Designing a minibinder against a bacterial histidine triad protein

The binder covers a patch of loops and short helical stretches on a histidine triad (HIT) protein from the Bacteria candidate phyla. Exposed valine, isoleucine and proline side chains fill the middle, with a methionine and a leucine to one side and charged residues around the edge.

Target sequence: MAKYEPTTKDNKCVFCEIVKGNIPAPIFWESDTHMCFLAIDPNTEGFSVVISKEHFDSDPLSLPDEDLGKLIIASKKAAKVLENYFKDVGRVGFIIEGMGINHIHTKLFPMHGTGHLKGGKWEQLLFSHKEDIWIEKYDGYIISAGSKMADLEKLKDLALKLKNSQK

Starting binder: SKYSVEEILFVILIKLQSSGSENPEDYAMELIKEFLKNQAGMEESEEFEKEAEELLELVMEYLYS

Structure prediction before any mutation:
């Protein structure tokens, strides 16, 4: 079983290298303090990552309150770009679980096919074939489900379209 | 190739650093070969294997610099 190991202890942080411009990413939204880019293993179109430009550890409970608040506000701004671009999206979900890359980030997932819903009267959708579960002890850590590695050319194309939609 | 080295590093390093693999070198090579086949369109060959090893060397230098 793999163990969680912080990426910044003995390694360069890939998110910091993106911020520095040493590694490109499919960025579609940016401010003085944060940026958002498309995930490389999305489980839905437009799945994205919002990062702080300053390096904070990934555990949201370790952030100063002000910096956590700034992350949430940046996430809202980036999510509005996704909601405005994807006409079939009624909501964009936010996830901060504090695992994976040890640099604070919000995951954004556009809920495609929900744009026809209104008034908060959306039917609940359950994808489980199992009963509700109680977990006494986790065998590992929870992270949002990924998928196969996305086609990088398509991610670059989508990022450009998302950028242009803001003009 | 239609991708720069840095673009390939983006894909590989994100996947590698988001995982808890006990053998990051083997996992990095798996990811590199998957990218070369599926996105760069390379057929398995001596050239394919050489390029995969050169990319792995760059990834490992990046991680252990």
């Amino acid at each position: 079983m793999a163990k969680y190991e912080p990426t910044t202890k003995d390694n360069k942080c890939v998110f910091c290298e993106i911020v520095k411009g040493n590694i490109p990413a499919p960025i579609f939204w940016e401010s003085d303090t944060h940026m958002c880019f498309l995930a490389i293993d999305p489980n839905t179109e437009g799945f994205s990552v919002v990062i702080s430009k300053e390096h904070f550890d990934s555990d949201p409970l370790s952030l100063p309150d002000e910096d956590l608040g700034k992350l949430i506000i940046a996430s809202k701004k980036a999510a509005k770009v996704l909601e405005n671009y994807f006409k079939d999206v009624g909501r964009v979900g936010f996830i901060i679980e504090g695992m994976g890359i040890n640099h604070i980030h919000t995951k954004l997932f556009p809920m495609h096919g929900t744009g026809h819903l209104k008034g908060g009267k959306w039917e609940q959708l359950l994808f489980s074939h199992k009963e509700d579960i109680w977990i006494e002890k986790y065998d590992g850590y929870i992270i949002s489900a990924g998928s196969k590695m996305a086609d990088l050319e398509k991610l670059k194309d989508l990022a450009l379209k998302l950028k242009n939609s803001q003009k | 190739s239609k991708y720069s080295v840095e673009e390939i590093l983006f894909v590989i390093l994100i996947k590698l650093q988001s995982s808890g693999s006990e053998n990051p070198e083997d996992y990095a090579m798996e990811l590199i070969k998957e990218f070369l086949k599926n996105q760069a369109g390379m057929e398995e060959s001596e050239e394919f294997e050489k390029e995969a090893e050169e990319l792995l060397e760059l990834v490992m230098e990046y991680l252990y610099s």

The binder has 65 residues and three helices. The first helix makes most of the contacts, while the second and third reach the patch's flanks. All structures and effects described here are computed, not measured. Every swap is in the binder, and each variant is compared with the reference, meaning the best design so far.

1. E7I, Q39V and Y62E give a large predicted regression from the reference. In the starting design, E7 forms a salt bridge with target K156, Q39 hydrogen-bonds to the backbone of target A150 and L152, and Y62 lies against target K12, E17 and I23. The variant has no reliable placement. Isoleucine and valine cannot make those polar links, and glutamate puts a like charge near target E17, so any of the swaps could contribute.

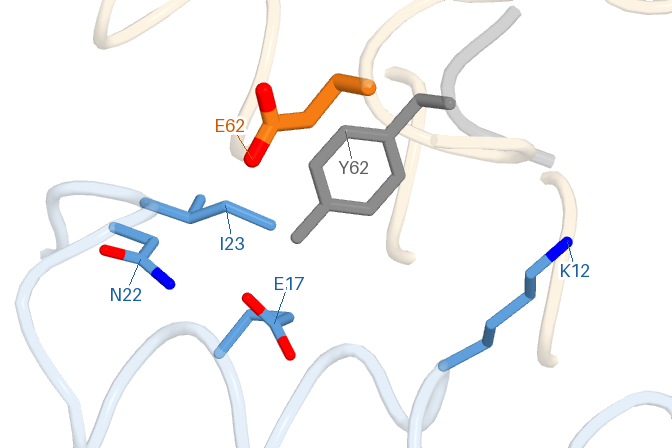
Y62E near target K12, E17 and I23, with the old side chain in gray, the new one in orange and target residues in blue. The close-ups each come from a single predicted structure, whose polar contacts are dashed; the text goes by what most predictions agree on, which may be fewer bonds.

2. Introducing S18I and Y62D sharply lowers predicted affinity, and no dependable complex emerges. S18 sits against target I101, where isoleucine may be too bulky. Aspartate at 62 again trades a ring for an acid beside target E17, which suggests both lost packing and repulsion.

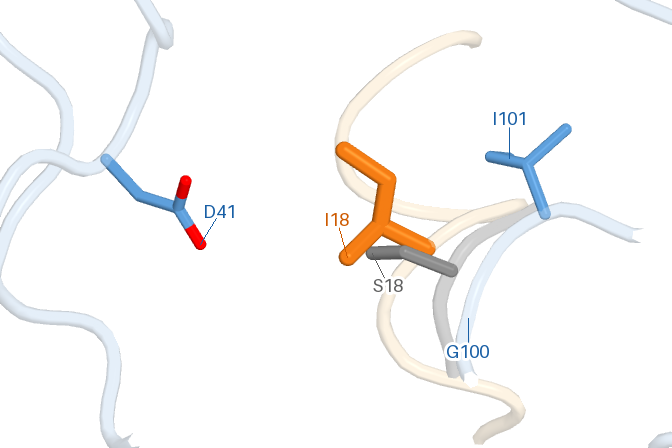
S18I beside target D41, G100 and I101.

3. With E7A, S18T and E22D, the modelled interaction is strongly disfavoured, and the binder's position becomes uncertain. E22 has no consistent target contact to lose. The likelier causes are alanine removing the salt bridge to target K156 and threonine adding a branched side chain, often awkward in a helix, beside target I101.

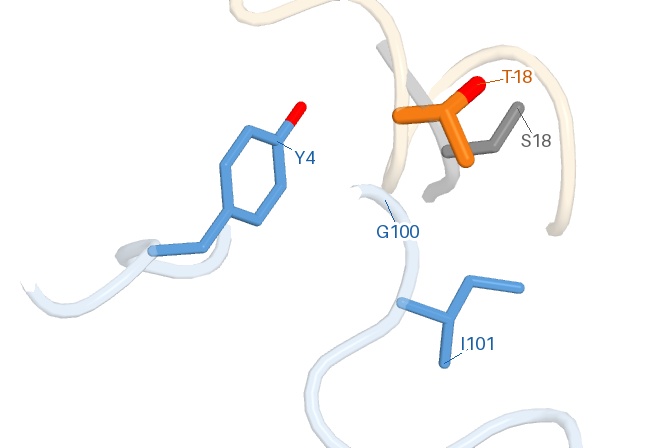
S18T with target Y4, G100 and I101.

4. As for Q17R and F35V, predicted binding suffers badly, leaving no trustworthy arrangement to inspect. Q17 hydrogen-bonds to the backbone of target K12 and V14, a geometry the longer arginine may not reproduce. Valine at 35 probably falls short of target M149 and L152, which phenylalanine covers.

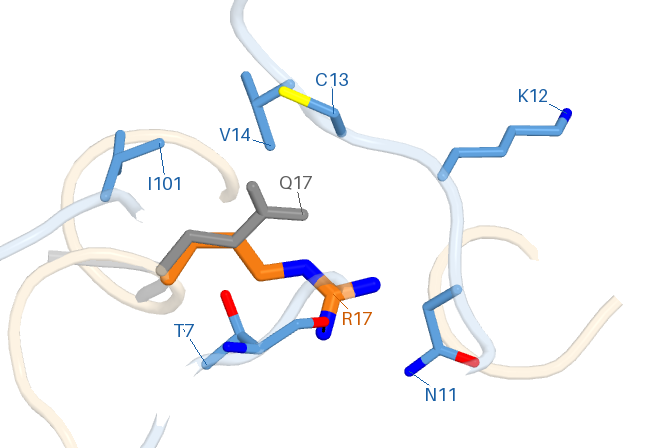
Q17R near target K12, C13, V14 and I101.

5. E6Q, L63R and S65R should leave affinity about the same, and they are not kept. Glutamine touches target P24 just as glutamate does, so the charge at 6 looks dispensable. Position 63 makes no lasting contact either way. R65 rests against target K12, which serine only grazes, with no evident net benefit.

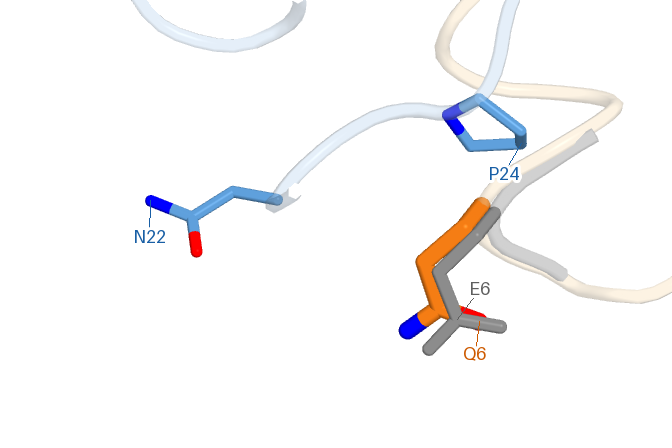
E6Q next to target N22 and P24.

6. The takeaway for E6I and F10W is that predicted binding deteriorates. I6 still meets target P24. F10 occupies a hydrophobic hollow lined by target I18, I23, P24, A25, P26, F37, I40 and L152, and tryptophan stays there but loses P24 and F37. Binder Q39 also loses its hydrogen bond to the target L152 backbone. The larger ring may be shifting the binder, though I6 could share the blame.

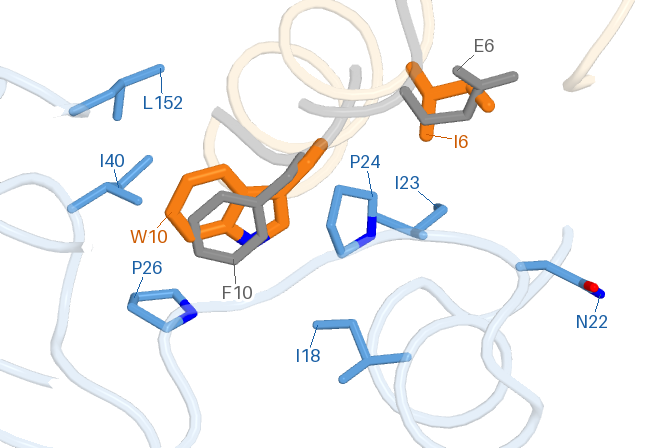
F10W and E6I among target I18, I23, P24, P26, I40 and L152.

7. E7P, Q17K and F35L fall far behind the reference in predicted binding, with no credible docked structure. Proline removes the salt bridge to target K156 and may distort the first helix. Lysine lacks the amide that Q17 offers the target backbone, and leucine gives target M149 and L152 less surface than phenylalanine.

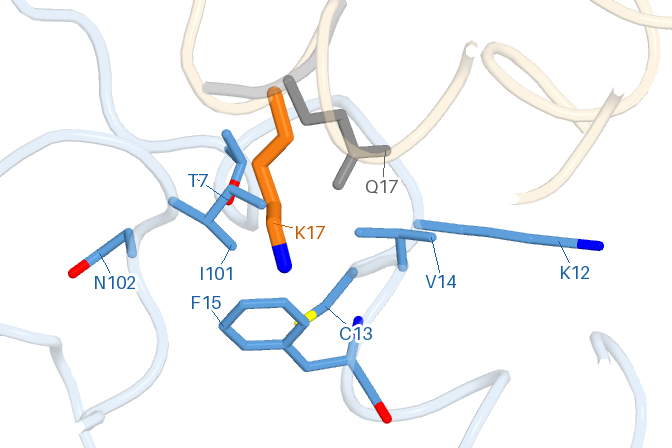
Q17K near target K12, V14 and I101, with the variant laid onto the earlier design's pose.

8. Putting in F10Y and E22Q greatly reduces expected affinity, and the binder finds no convincing position. Since E22 makes no regular contact, suspicion falls on tyrosine. Its hydroxyl would have to fit into the greasy hollow around target I18, F37 and I40, probably giving up water without a good replacement partner.

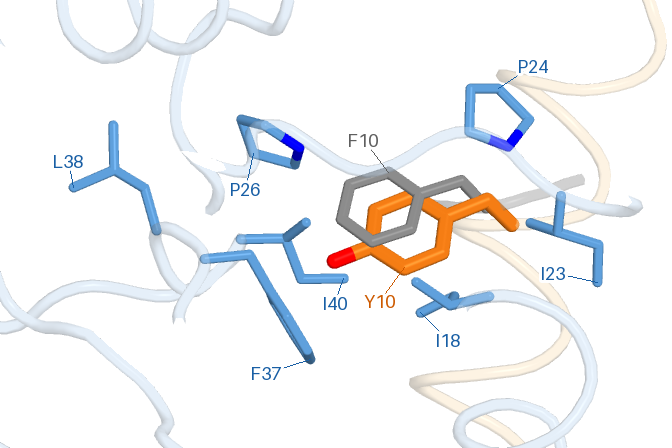
F10Y amid target I18, I23, P26, F37 and I40.

9. Under F10M, S18D and Y62F, the predicted interaction is favoured, and this variant becomes the reference. M10 touches only target I23 and I40, so a flexible side chain may suit the hollow without filling it. D18 adds a hydrogen bond to the backbone of target I101. F62 keeps its contacts with target K12, E17 and I23 but loses the hydrogen bond to E17, suggesting that the ring matters more than the hydroxyl. Binder K15 and Q39 also gain links to target M149. No single swap can be given the credit.

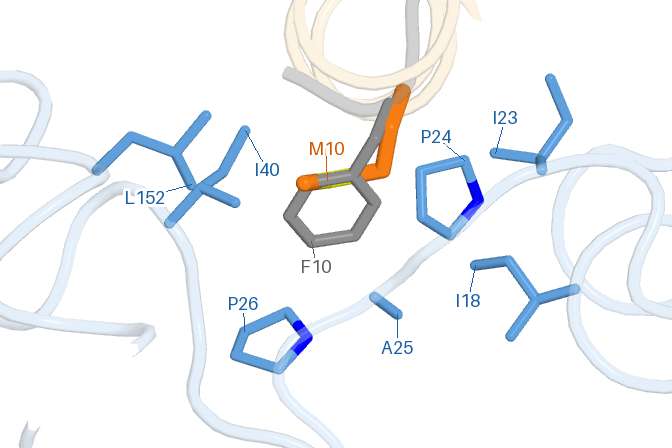
F10M with target I18, I23, P24, I40 and L152.

10. With E6V and I14W, modelled binding suffers. V6 keeps the contact with target P24. I14 nestles among target V14, I40 and I101, whereas tryptophan leaves V14 and reaches further, to target F15, F37, A39 and V49. Meanwhile binder Q17 and D18 stop resting on target I101, and D18 comes close to the like-charged target D41. The ring plausibly gains its contacts at its neighbours' expense.

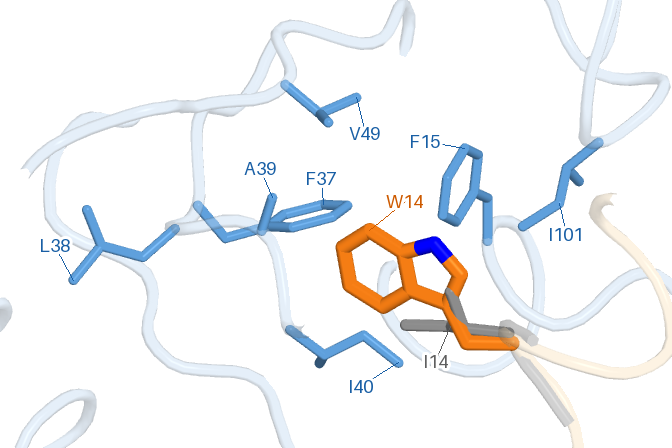
I14W among target F15, F37, A39, I40, V49 and I101.

11. D18L and F35L should lower affinity considerably. L18 contacts target G100 and I101, but the hydrogen bond to the I101 backbone is gone. L35 still touches target M149, while binder Q39 loses its hydrogen bond to that residue's backbone. As with isoleucine and threonine, the result suggests that position 18 does poorly with added nonpolar bulk, although the smaller side chain at 35 may also matter.

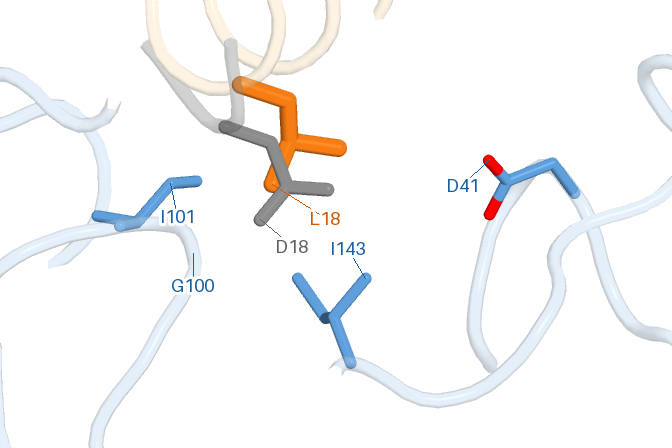
D18L beside target D41, G100 and I101.

12. For S19A and S21L, predicted binding improves, and both swaps join the reference. Neither does much directly: A19 brushes target Y4 where serine brushes target T7, and L21 skims target A2, K3 and E5 where serine has no stable contact. Between them, binder G20 gains a backbone-to-backbone hydrogen bond with target E5, and binder E22 settles against E5 despite the like charge. The swaps may shape this turn to meet the target's N-terminal stretch, outweighing the loss of D18's hydrogen bond to target I101.

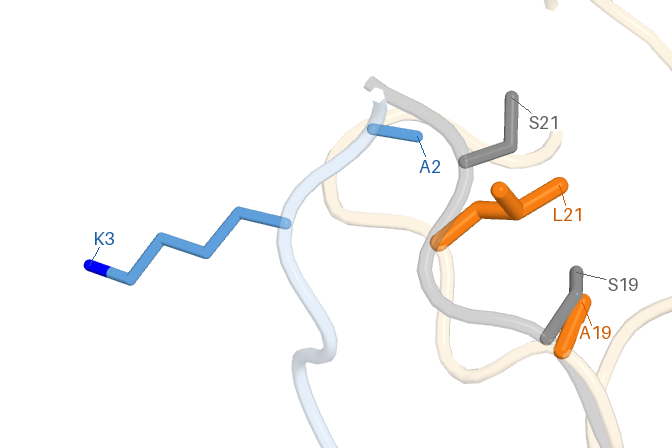
S19A and S21L near target A2 and K3.

13. M10E and V11P are a steep predicted step down from the reference, and no reliable binding mode remains. M10 and V11 together cover target I23, I40 and M149. Glutamate would bury a charge against that hydrophobic surface, and proline would interrupt the main binding helix. Either could be enough.

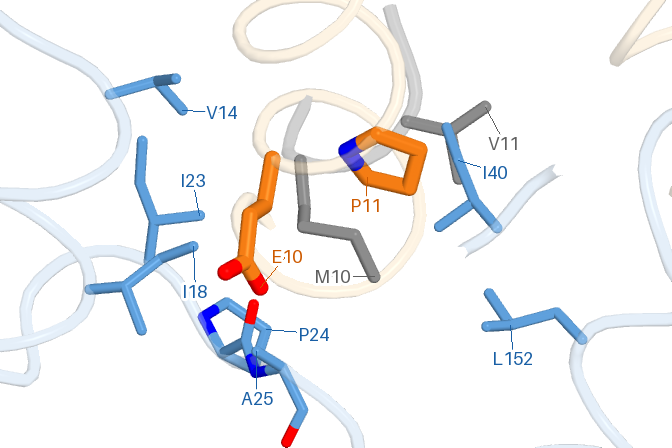
M10E and V11P near target I18, I23, I40 and L152, with the variant laid onto the earlier design's pose.

14. Introducing V11L, K15F and Q17L cuts predicted affinity heavily. L11 adds target L152 to valine's contacts, and F15 extends from target I40 to D41 and M149. However, L17 cannot make glutamine's hydrogen bonds to the backbone of target K12 and V14, and binder G20 loses its bond to target E5. The extra hydrophobic contact apparently does not pay for these links.

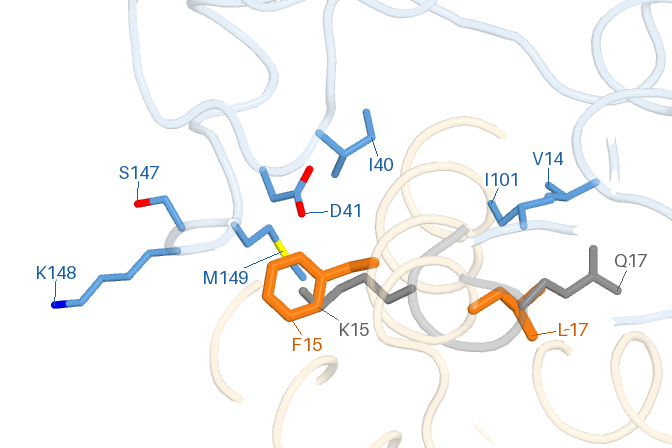
Q17L and K15F with target V14, I40, D41, I101 and M149.

15. Under E7D and Q17E, the computed interaction is heavily disfavoured. D7 keeps the salt bridge to target K156. E17 in the binder retains a hydrogen bond to the backbone of target V14 but loses the one to target K12, and the G20 bond to target E5 disappears too. Glutamine can both donate and accept hydrogen bonds, while charged glutamate only accepts, which may explain why such a similar shape serves poorly.

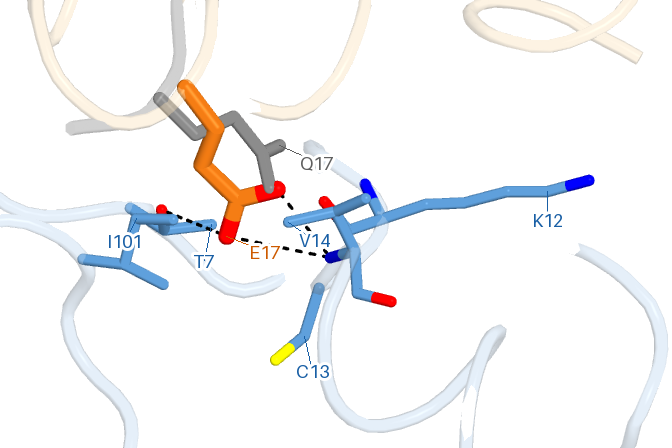
Q17E beside target T7, K12, C13, V14 and I101.

16. When it comes to L13M, A19M and L21A, predicted binding weakens. M13 touches target V14 as leucine does, and the backbone of M19 gains a hydrogen bond to target Y141. A21 only brushes target E5, giving up leucine's light contact with target A2 and K3. These small changes do not clearly explain the decline.

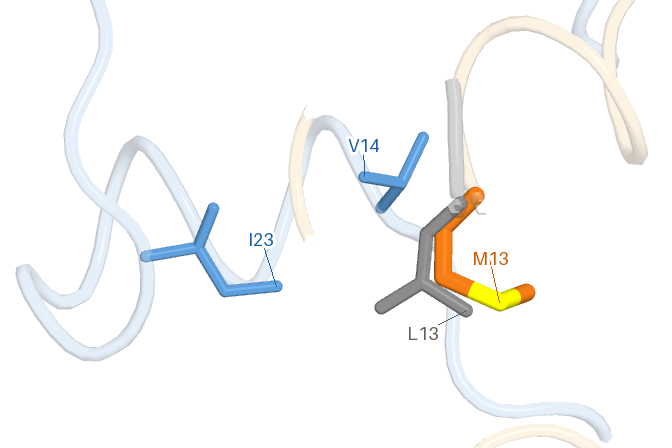
L13M next to target V14 and I23.

17. M10H and Q39N should reduce affinity by a wide margin. Histidine touches more of the hollow than methionine, adding target I18 and A25 and a hydrogen bond to the target P24 backbone, but burying a polar ring may cost more than it returns. The shorter N39 only grazes target M149, which glutamine lies firmly against.

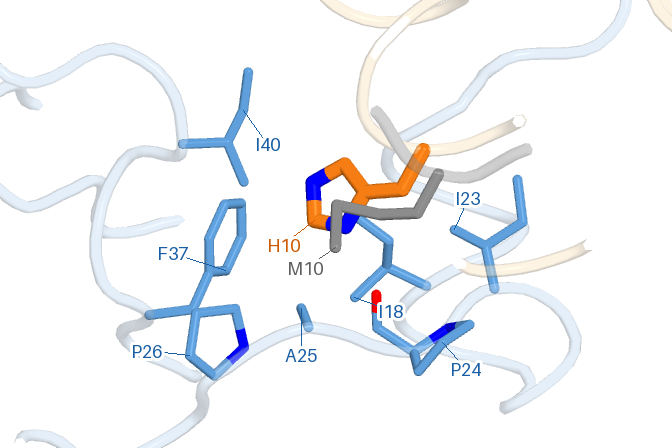
H10 from the M10H swap among target I18, I23, P24, A25 and I40.

The best design overall is variant 12, carrying F10M, S18D, S19A, S21L and Y62F. Its modelled interface is confident, and it is predicted to bind far better than the start.

Final binder: SKYSVEEILMVILIKLQDAGLENPEDYAMELIKEFLKNQAGMEESEEFEKEAEELLELVMEFLYS

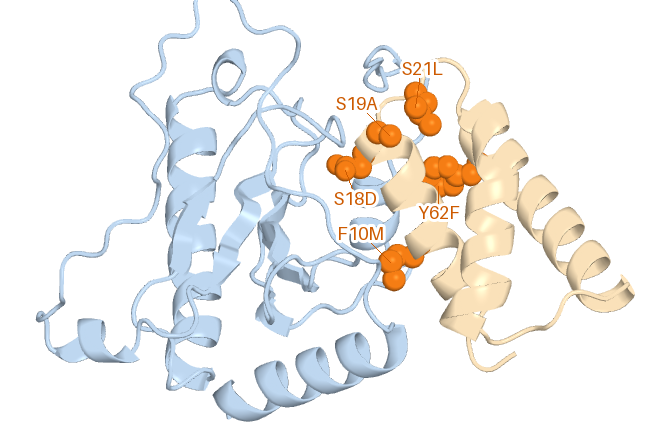
The whole final complex, with the target in pale blue, the binder in pale orange and side chains that differ from the start as orange spheres.

So what does this target want? Every variant combines swaps, so the preferences at individual positions are inferences. The predictions favour a first helix with moderately sized hydrophobic side chains, M10, V11, L13 and I14, over target V14, I23, I40 and I101. Around these they favour E7 paired with target K156, the neutral amide of Q17 bonded to the backbone of target K12 and V14, and a short polar residue at 18, with aspartate in the best design. A19 and L21 accompany a turn that lets G20 bond to target E5.

On the flanks, the predictions favour F35 and Q39 against target M149, and an aromatic ring at 62 over target K12, E17 and I23. Positions 63 and 65 look tolerant, and 6 accepts glutamine. The things to avoid are larger rings or polar groups at 10, tryptophan at 14, proline in the first helix, nonpolar bulk at 18, acids at 62, smaller side chains at 35 and 39, and replacing E7 or Q17. More contact does not by itself bring better predicted binding, especially when backbone hydrogen bonds are lost along the way.